The target, an ArsR family transcriptional regulator from Gammaproteobacteria, had the sequence: MTDISPSVDAVFGSRTAGQVMLFLEHYGEAHGRQIARAFDIPASMVHKQLKRLESGGLIVGRDVGRTRVFTWNPRSQTAKHLRLFLRAELDALPEDVIDRYFHERNRPRATGKPVEYVDGQKSTP

The starting binder, an antibody Fv, had the sequence: VH: EVQLLESGPGLVKPSQTLSLTCTVSGGSINLGGYYWSWIRQHPGKGLEWIGYIGQGGITNYNPSLKSRVAMSVDTSKNQFSLTLSSVTAADTAVYYCARARLQSRSLRIWGQGTLVTVSS VL: DIQMTQSPSSLSASVGDRVTIACRASQSDDEYFNWYQQKPGKAPKLLIYAAILLKSGVPSRFSGSGSGTDFTLTISSVRPEDFATYFCQQSYNDVWTFGQGTKVDIK

Predicted complex (target, then binder):
């Protein structure tokens, strides 16, 4: 797959690590299959990087059915500063590049019905 | 290059419903990671956030307007829309659509704006 | 209930001056604090995001600082093209709020 940010890849020493982090920052949360699909890479490679980041305390996972969903750890100052770096790296990419390489769609839930927020919670997934 | 363009009537009578549509070109309304937003600016005044429609069709509205606002997406036309009911002269403004990044809540791509005047 | 107070409401500056615009929020989240420039007849343009990060393509004479309730936009050496109105914006508890604006006139 095409390098999205050679600088990010160089810093982290892994294209997959860079892809995982940029995806997670752009979308805010993710599970491994989303990332694997978005970049057309083996799910096992993505899972390895997610586990590494979780073990380092940078991301936290929660189980949603049979899927583990990850977000940045809000209690980690390292993660906070890393997110600022990743935002700057995403900002350096042209908007059409972002839209072309991050393929996850913003689909309506329940066959096209809009959902509403209810005081800090989604009313429907 | 992603571009946004507002369309709708420039004149609306009091008590009627204001309807505006934002057409997205050079990009897709279906992409995640964004908030598809409406902002207005009263004549000679500052900016007021109206609301957004985001991932999964989730809407979030300015509490001061929530009872009168609805937003929707039409993916087949690559558009998102705003309705504002029961308008008064206080709703006269330039209306902007914009795309924001989810994680920074920064409004990065703006339409040119469309003036809507509420007058008898 | 979020209150955003931007000061001054207007100012005049000579080319080369340092300009400082302040924004005070009753409650804030630095991650979602942004600054915009708006020229007459145009849509706003993002300058600074996450309180301190310069948007790609914005001149380096612009900078953002602050945290908590007090935020500052600085233009280190004002140029003629910086004539515009500047707005702060934040999202706290997913309610998005703009400051009332600061009009900068260049002499």
């Amino acid at each position: 797959m095409t390098d999205i940010s050679p600088s990010v890849d160089a810093v982290f020493g892994s294209r997959t690590a860079g892809q995982v982090m940029l995806f997670l920052e752009h979308y805010g949360e993710a599970h491994g299959r989303q990332i694997a699909r978005a970049f057309d890479i083996p799910a096992s490679m993505v899972h390895k990087q997610l586990k590494r980041l979780e073990s380092g305390g940078l991301i936290v996972g929660r189980d949603v059915g049979r899927t583990r969903v990850f977000t940045w750890n809000p209690r980690s100052q390292t993660a906070k500063h890393l997110r600022l770096f990743l935002r700057a790296e995403l900002d350096a990419l042209p908007e059409d590049v972002i839209d072309r390489y991050f393929h996850e769609r913003n689909r309506p839930r329940a066959t096209g019905k809009p959902v509403e927020y209810v005081d800090g919670q989604k009313s429907t997934p | 290059e992603v571009q946004l363009l507002e369309s709708g009537p420039g004149l609306v009578k009091p008590s009627q419903t204001l309807s505006l549509t934002c057409t997205v070109s050079g990009g897709s309304i279906n992409l995640g990671g964004y908030y598809w937003s409406w902002i207005r600016q009263h004549p000679g005044k500052g900016l007021e956030w109206i609301g957004y429609i985001g991932q999964g069709g989730i809407t979030n509205y300015n509490p001061s307007l929530k009872s009168r606002v609805a937003m929707s997406v039409d993916t087949s036309k690559n558009q998102f829309s705003l309705t504002l009911s029961s308008v008064t002269a206080a709703d006269t403004a330039v209306y902007y659509c914009a795309r924001a990044r989810l994680q920074s809540r920064s409004l990065r791509i703006w339409g040119q704006g469309t003036l809507v005047t509420v007058s008898s | 209930d979020i209150q955003m107070t931007q000061s001054p409401s207007s100012l005049s500056a000579s080319v080369g001056d340092r300009v400082t615009i302040a924004c005070r929020a009753s409650q804030s989240d630095d991650e979602y604090f942004n600054w915009y420039q708006q020229k007459p007849g145009k849509a706003p343009k993002l300058l600074i995001y996450a309180a301190i990060l310069l948007k790609s393509g914005v001149p380096s004479r612009f900078s953002g600082s602050g945290s908590g309730t007090d935020f500052t936009l600085t233009i280190s050496s004002v140029r003629p093209e910086d004539f515009a109105t500047y707005f702060c914006q934040q999202s706290y508890n997913d309610v998005w709020t703009f400051g009332q604006g600061t009009k900068v006139d260049i002499k």

The site was built from helices and loops rich in charged residues. Target D91, E95 and D99 offered carboxylates, R83 and R87 offered positive charge around the hydrophobic L84, and the segments E25 to E29 and F102 to R107 completed the surface. Below, antibody residues carry HC or LC for the heavy or light chain, target residues have no prefix, and numbering is sequential along each chain. All structures and binding outcomes were computed, with no affinity measurements behind them. Each step modified the template, the best design up to that point.

The first step combined HC N30->L with HC G56->L and was predicted to weaken binding. HC N30, in CDR-H1, had shared a main-chain hydrogen bond with N106, whereas leucine only grazed E104. In CDR-H2, HC G56 had brushed N106 and R107, and its replacement made equally faint contact with P114 and V115. Asparagine and glycine adopt backbone conformations that leucine disfavors, so either substitution may have spoiled the fit against the target loop.

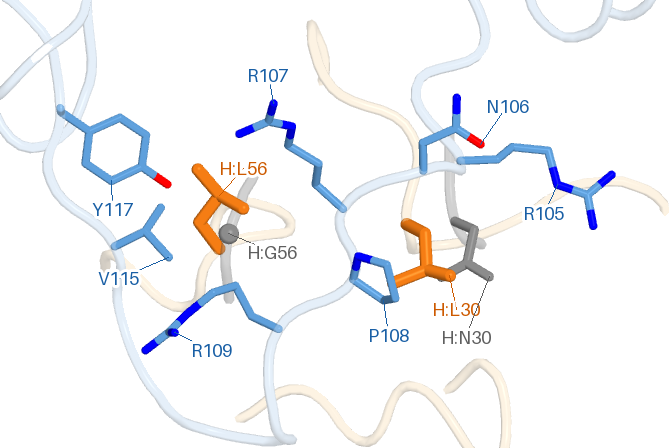
HC G56->L and HC N30->L are shown with old side chains in gray, new ones in orange, and target residues including N106, R107 and V115 in blue. These views use one predicted model apiece and draw its polar contacts as dashes; only those that persist from model to model count as bonds in the text.

HC L102->E, in CDR-H3, was predicted to be deleterious. The leucine had rested lightly against H26, Y27 and G28, while glutamate found no lasting partner. The antibody shifted, bringing HC V2 against E95 but separating HC Y34 and HC R99 from their bonds to D99 and breaking the salt bridge between HC R101 and E95. A carboxylate was perhaps ill suited to a segment flanked by E25 and E29.

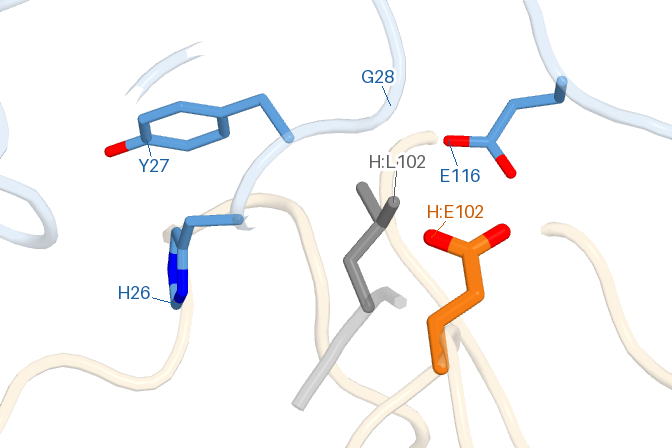
HC L102->E is shown with target H26, Y27 and G28.

Pairing HC I58->W with LC L53->F was predicted to weaken binding greatly. In the template, HC I58 of CDR-H2 had just reached Y117, and LC L53 of CDR-L2 had made a hydrophobic contact with L84. The variant could not be placed reliably on the target. Either aromatic ring might have been too bulky, but there were no dependable contacts to show it.

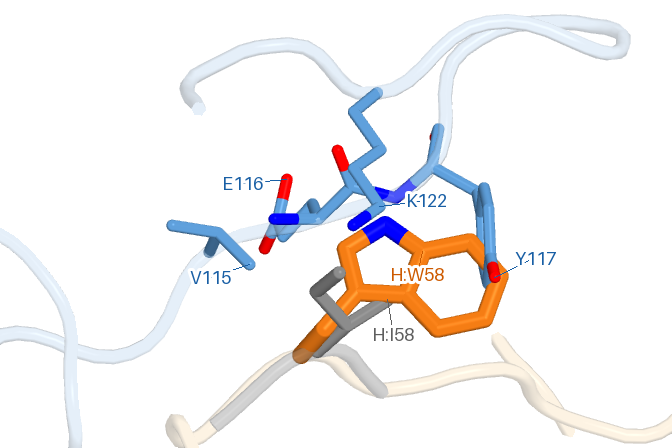
HC I58->W is superimposed on the template's pose near target V115, E116 and Y117.

HC I58->T together with HC R108->H was predicted to be neutral, and the template was retained. Threonine lay against G112 in a shifted pose, while histidine gave up the CDR-H3 arginine's salt bridge to D91. HC V2 again met E95, and the same bonds to D99 and E95 disappeared as with HC L102->E. The contacts did not explain why these losses carried no apparent cost.

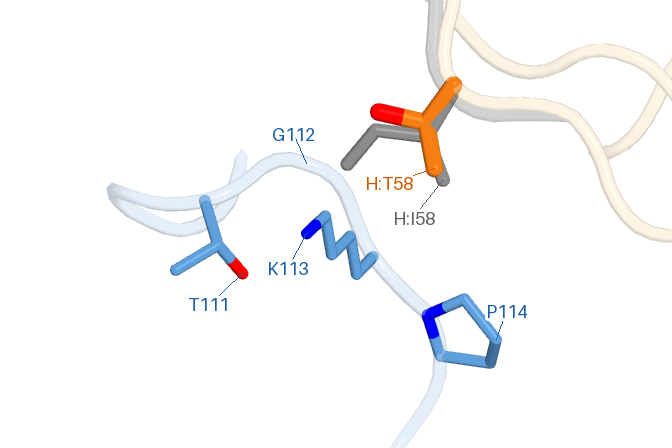
HC I58->T is shown near target T111, G112 and K113, with the earlier binder superimposed on the new pose.

The next step, LC L53->M with LC S56->P, was predicted to be very harmful. The original residues had contacted L84 and D91, respectively, with LC S56 also hydrogen bonding to D91 through its backbone. No trustworthy complex emerged for the variant. Proline lacks an amide hydrogen and restricts the main chain, which could have disrupted that bond, although methionine may also have contributed.

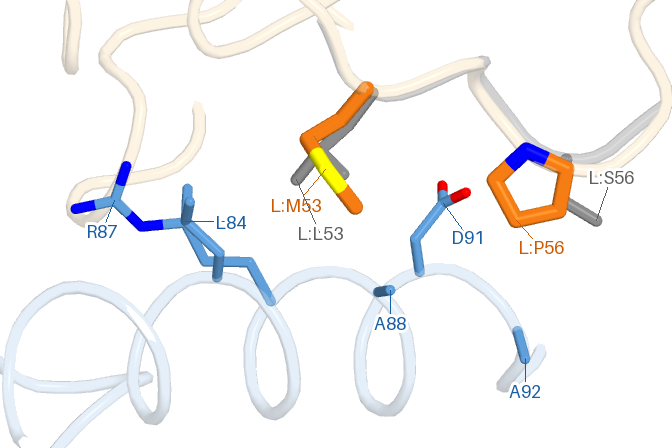
LC S56->P and LC L53->M are overlaid on the template's pose beside target L84, R87 and D91.

For HC I58->F with LC L54->G, the prediction was weaker binding. The pose moved, and phenylalanine did not preserve the isoleucine's marginal contact with Y117. LC position 54 skimmed D91 both before and after. These small differences left the outcome largely unexplained, though glycine may have loosened CDR-L2.

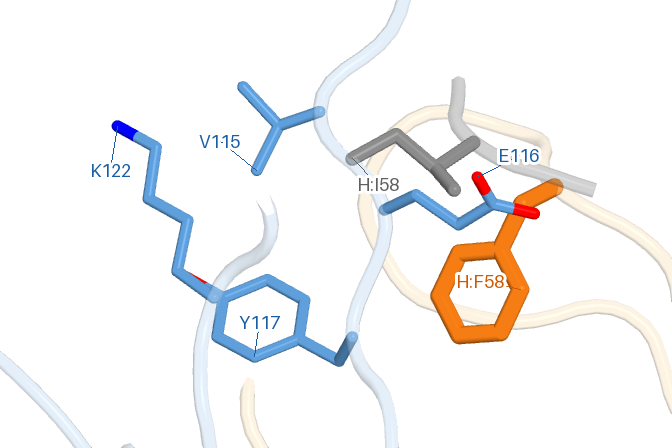
HC I58->F is shown with target V115, E116, Y117 and K122.

HC I58->S and HC Q103->L were jointly predicted to be harmful. Serine had no persistent contact. In CDR-H3, leucine sat against E25 and G28 as glutamine had, but the backbone hydrogen bond to R87 was gone. The antibody resettled, with HC V2 against E95 and the HC G32 backbone bonded to H26, while losing the bonds from HC Y34 and HC R99 to D99 and from HC R101 to E95. Glutamine may have helped position its loop, although its effect was not isolated.

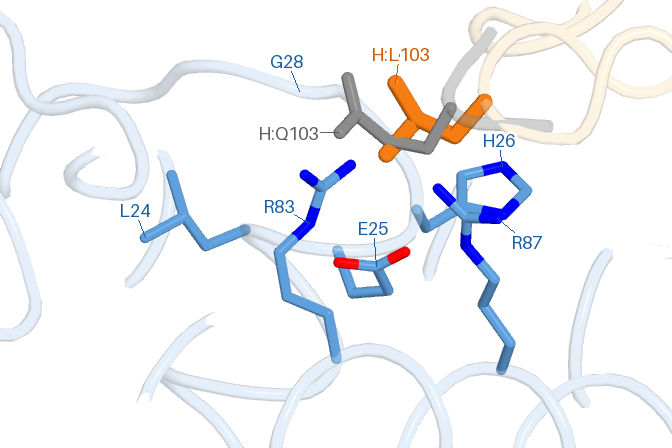
HC Q103->L is shown with target E25, H26, G28 and R87.

Made alone, HC R99->Y was predicted to weaken binding. This CDR-H3 arginine had formed salt bridges with E95 and D99. Tyrosine offered only a hydrogen bond to E95, and in the altered pose HC Y34 lost its hydrogen bond to D99. A neutral hydroxyl was probably a poor replacement for a guanidinium group able to span carboxylates on neighboring helical turns.

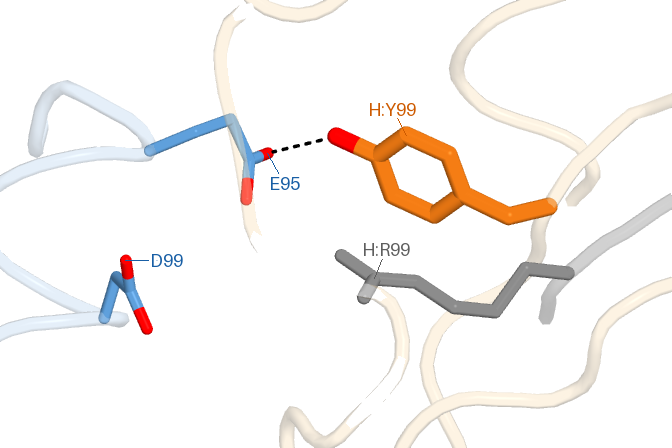
HC R99->Y is shown with target E95 and D99.

The combination of HC Y34->K and LC E31->Y was predicted to be deleterious. HC Y34 had nestled against H26 and D99 and hydrogen bonded to the latter; lysine formed just a salt bridge to D99. In CDR-L1, tyrosine lay against L84 and R87, replacing the glutamate's salt bridges to R83 and R87 and its backbone hydrogen bond to R87. As the pose changed, HC R101 gained hydrogen bonds to the main chain of L90, D91 and L93, but HC Q103 let go of E25 and R87, and LC L53 left L84. The new interactions apparently failed to compensate for the lost charge pairing and packing.

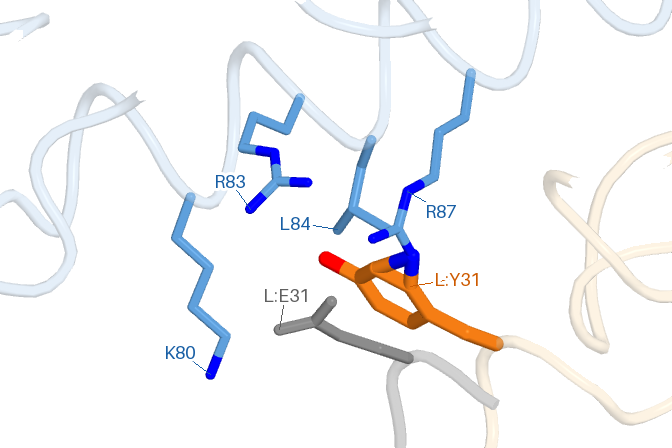
LC E31->Y is shown with target K80, R83, L84 and R87.

HC G56->E with LC L53->I was predicted to weaken binding sharply. The glycine had lain at the edge of N106 and R107, and the leucine against L84, but the variant's placement was too uncertain to interpret. Adding a side chain in CDR-H2 or moving the branch point in CDR-L2 could each have disturbed the fit. As with phenylalanine and methionine at LC position 53, an accompanying substitution obscured the cause.

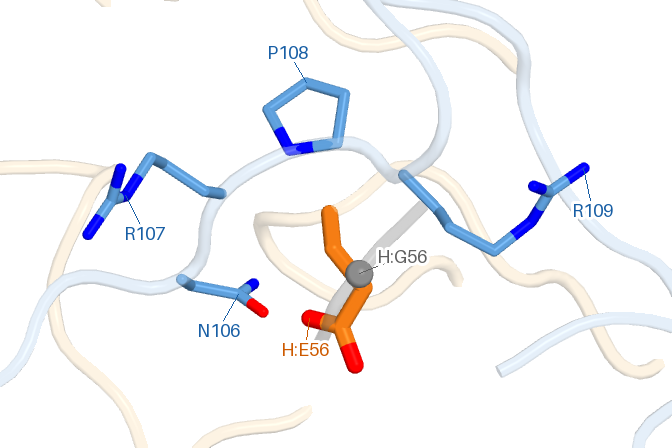
HC G56->E is laid over the template's pose near target N106, R107, P108 and R109.

The framework substitution LC Y49->V was predicted to be strongly deleterious. Tyrosine had pressed against R87 and D91, and with valine no credible binding arrangement was found. Here the effect belonged to a single substitution. The short, branched valine probably could not supply the reach and broad surface of the aromatic ring.

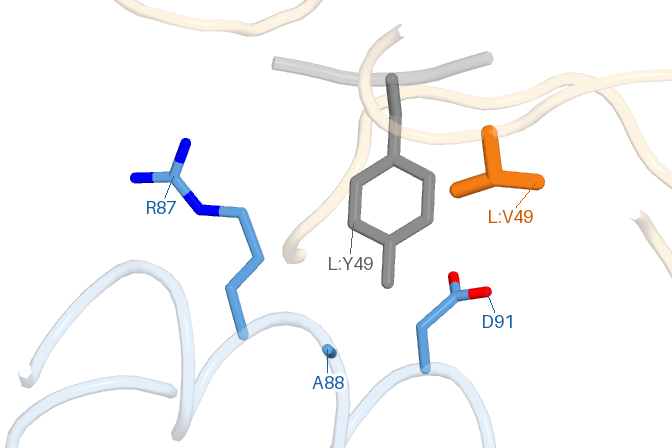
LC Y49->V is shown with target R87, A88 and D91.

HC Q55->K with HC I58->T was predicted to strengthen binding, and both substitutions entered the template. Where the CDR-H2 glutamine had leaned on N106, lysine formed a salt bridge with E29. Threonine merely exchanged a glancing contact with Y117 for one with E116. The new charge pair was the more plausible source of the gain, but neither substitution was tested alone.

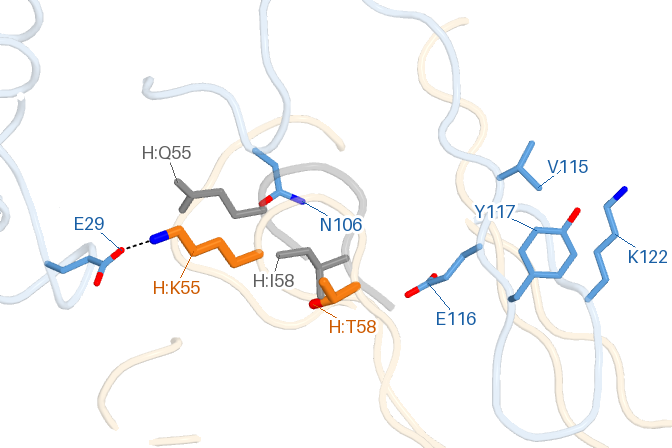
HC Q55->K and HC I58->T are shown with target E29, N106, E116 and Y117.

On this template, HC Y34->R with LC A50->K was predicted to be severely harmful. The tyrosine had contacted H26 and hydrogen bonded to D99, while the alanine had only just met L84 and R87. The variant yielded no reliable pose. Lysine may have been crowded or repelled near R87, and arginine, like lysine earlier at HC position 34, may have been a poor substitute for the ring.

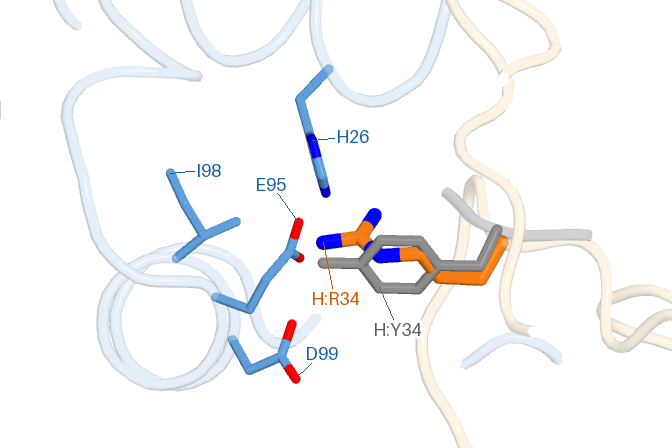
HC Y34->R is superimposed on the template's pose beside target H26, E95, I98 and D99.

HC I53->E was predicted to be beneficial and was carried forward. The CDR-H2 isoleucine had made no sustained contact with the target, whereas glutamate formed a salt bridge with R107. With no other substitution involved, the gain most likely came from giving this basic target residue a complementary charge.

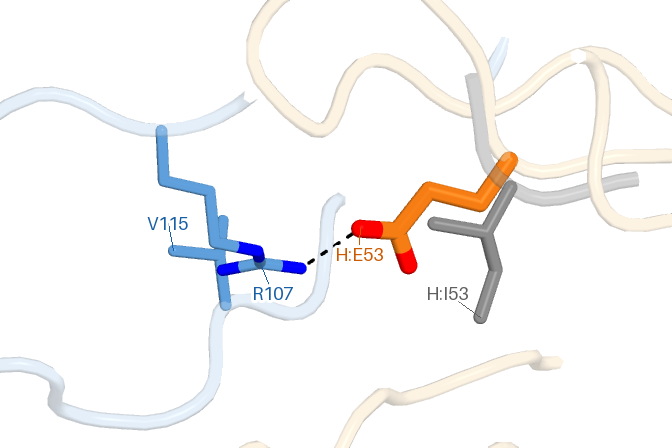
HC I53->E is shown with target R107 and V115.

The best design overall carried HC I53->E, HC Q55->K and HC I58->T, giving the sequence: VH: EVQLLESGPGLVKPSQTLSLTCTVSGGSINLGGYYWSWIRQHPGKGLEWIGYEGKGGTTNYNPSLKSRVAMSVDTSKNQFSLTLSSVTAADTAVYYCARARLQSRSLRIWGQGTLVTVSS VL: DIQMTQSPSSLSASVGDRVTIACRASQSDDEYFNWYQQKPGKAPKLLIYAAILLKSGVPSRFSGSGSGTDFTLTISSVRPEDFATYFCQQSYNDVWTFGQGTKVDIK

It was predicted to bind far better than the starting antibody, with moderate confidence in the modelled interface. Besides the new salt bridges, the backbones of HC G54 and HC G56 hydrogen bonded to N106, and HC N30 and HC V73 lay against R107.

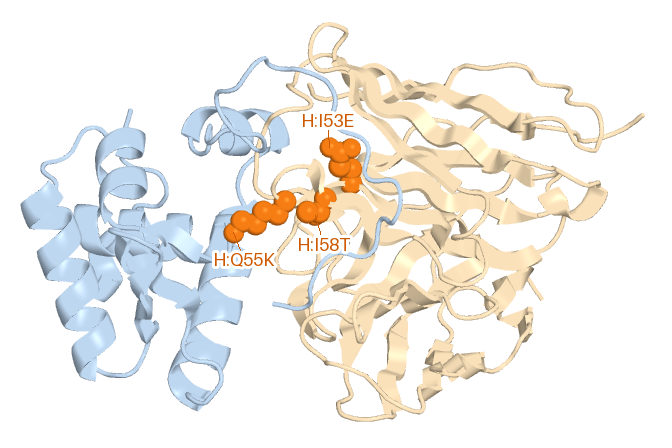
The whole final complex is shown with the target in pale blue, the binder in pale orange, and side chains that differ from the start as orange spheres.

For this target, the predictions favored matching charge patch by patch: glutamate at HC 53 for R107, lysine at HC 55 for E29, arginines at HC 99 and HC 101 for the E95 and D99 patch, and glutamate at LC 31 for R83 and R87. HC R108 and LC K55 paired with D91, although the former was replaced without net cost in one combination. The predictions also favored keeping tyrosines at LC 49 and HC 34, leucines at LC 53 and HC 102, and the backbone hydrogen bonds of HC N30, HC G56, HC Q103 and LC S56. Single substitutions gave the clearest guidance: place an acid opposite R107, and avoid a short side chain at LC 49, an uncharged one at HC 99 or an acidic one at HC 102.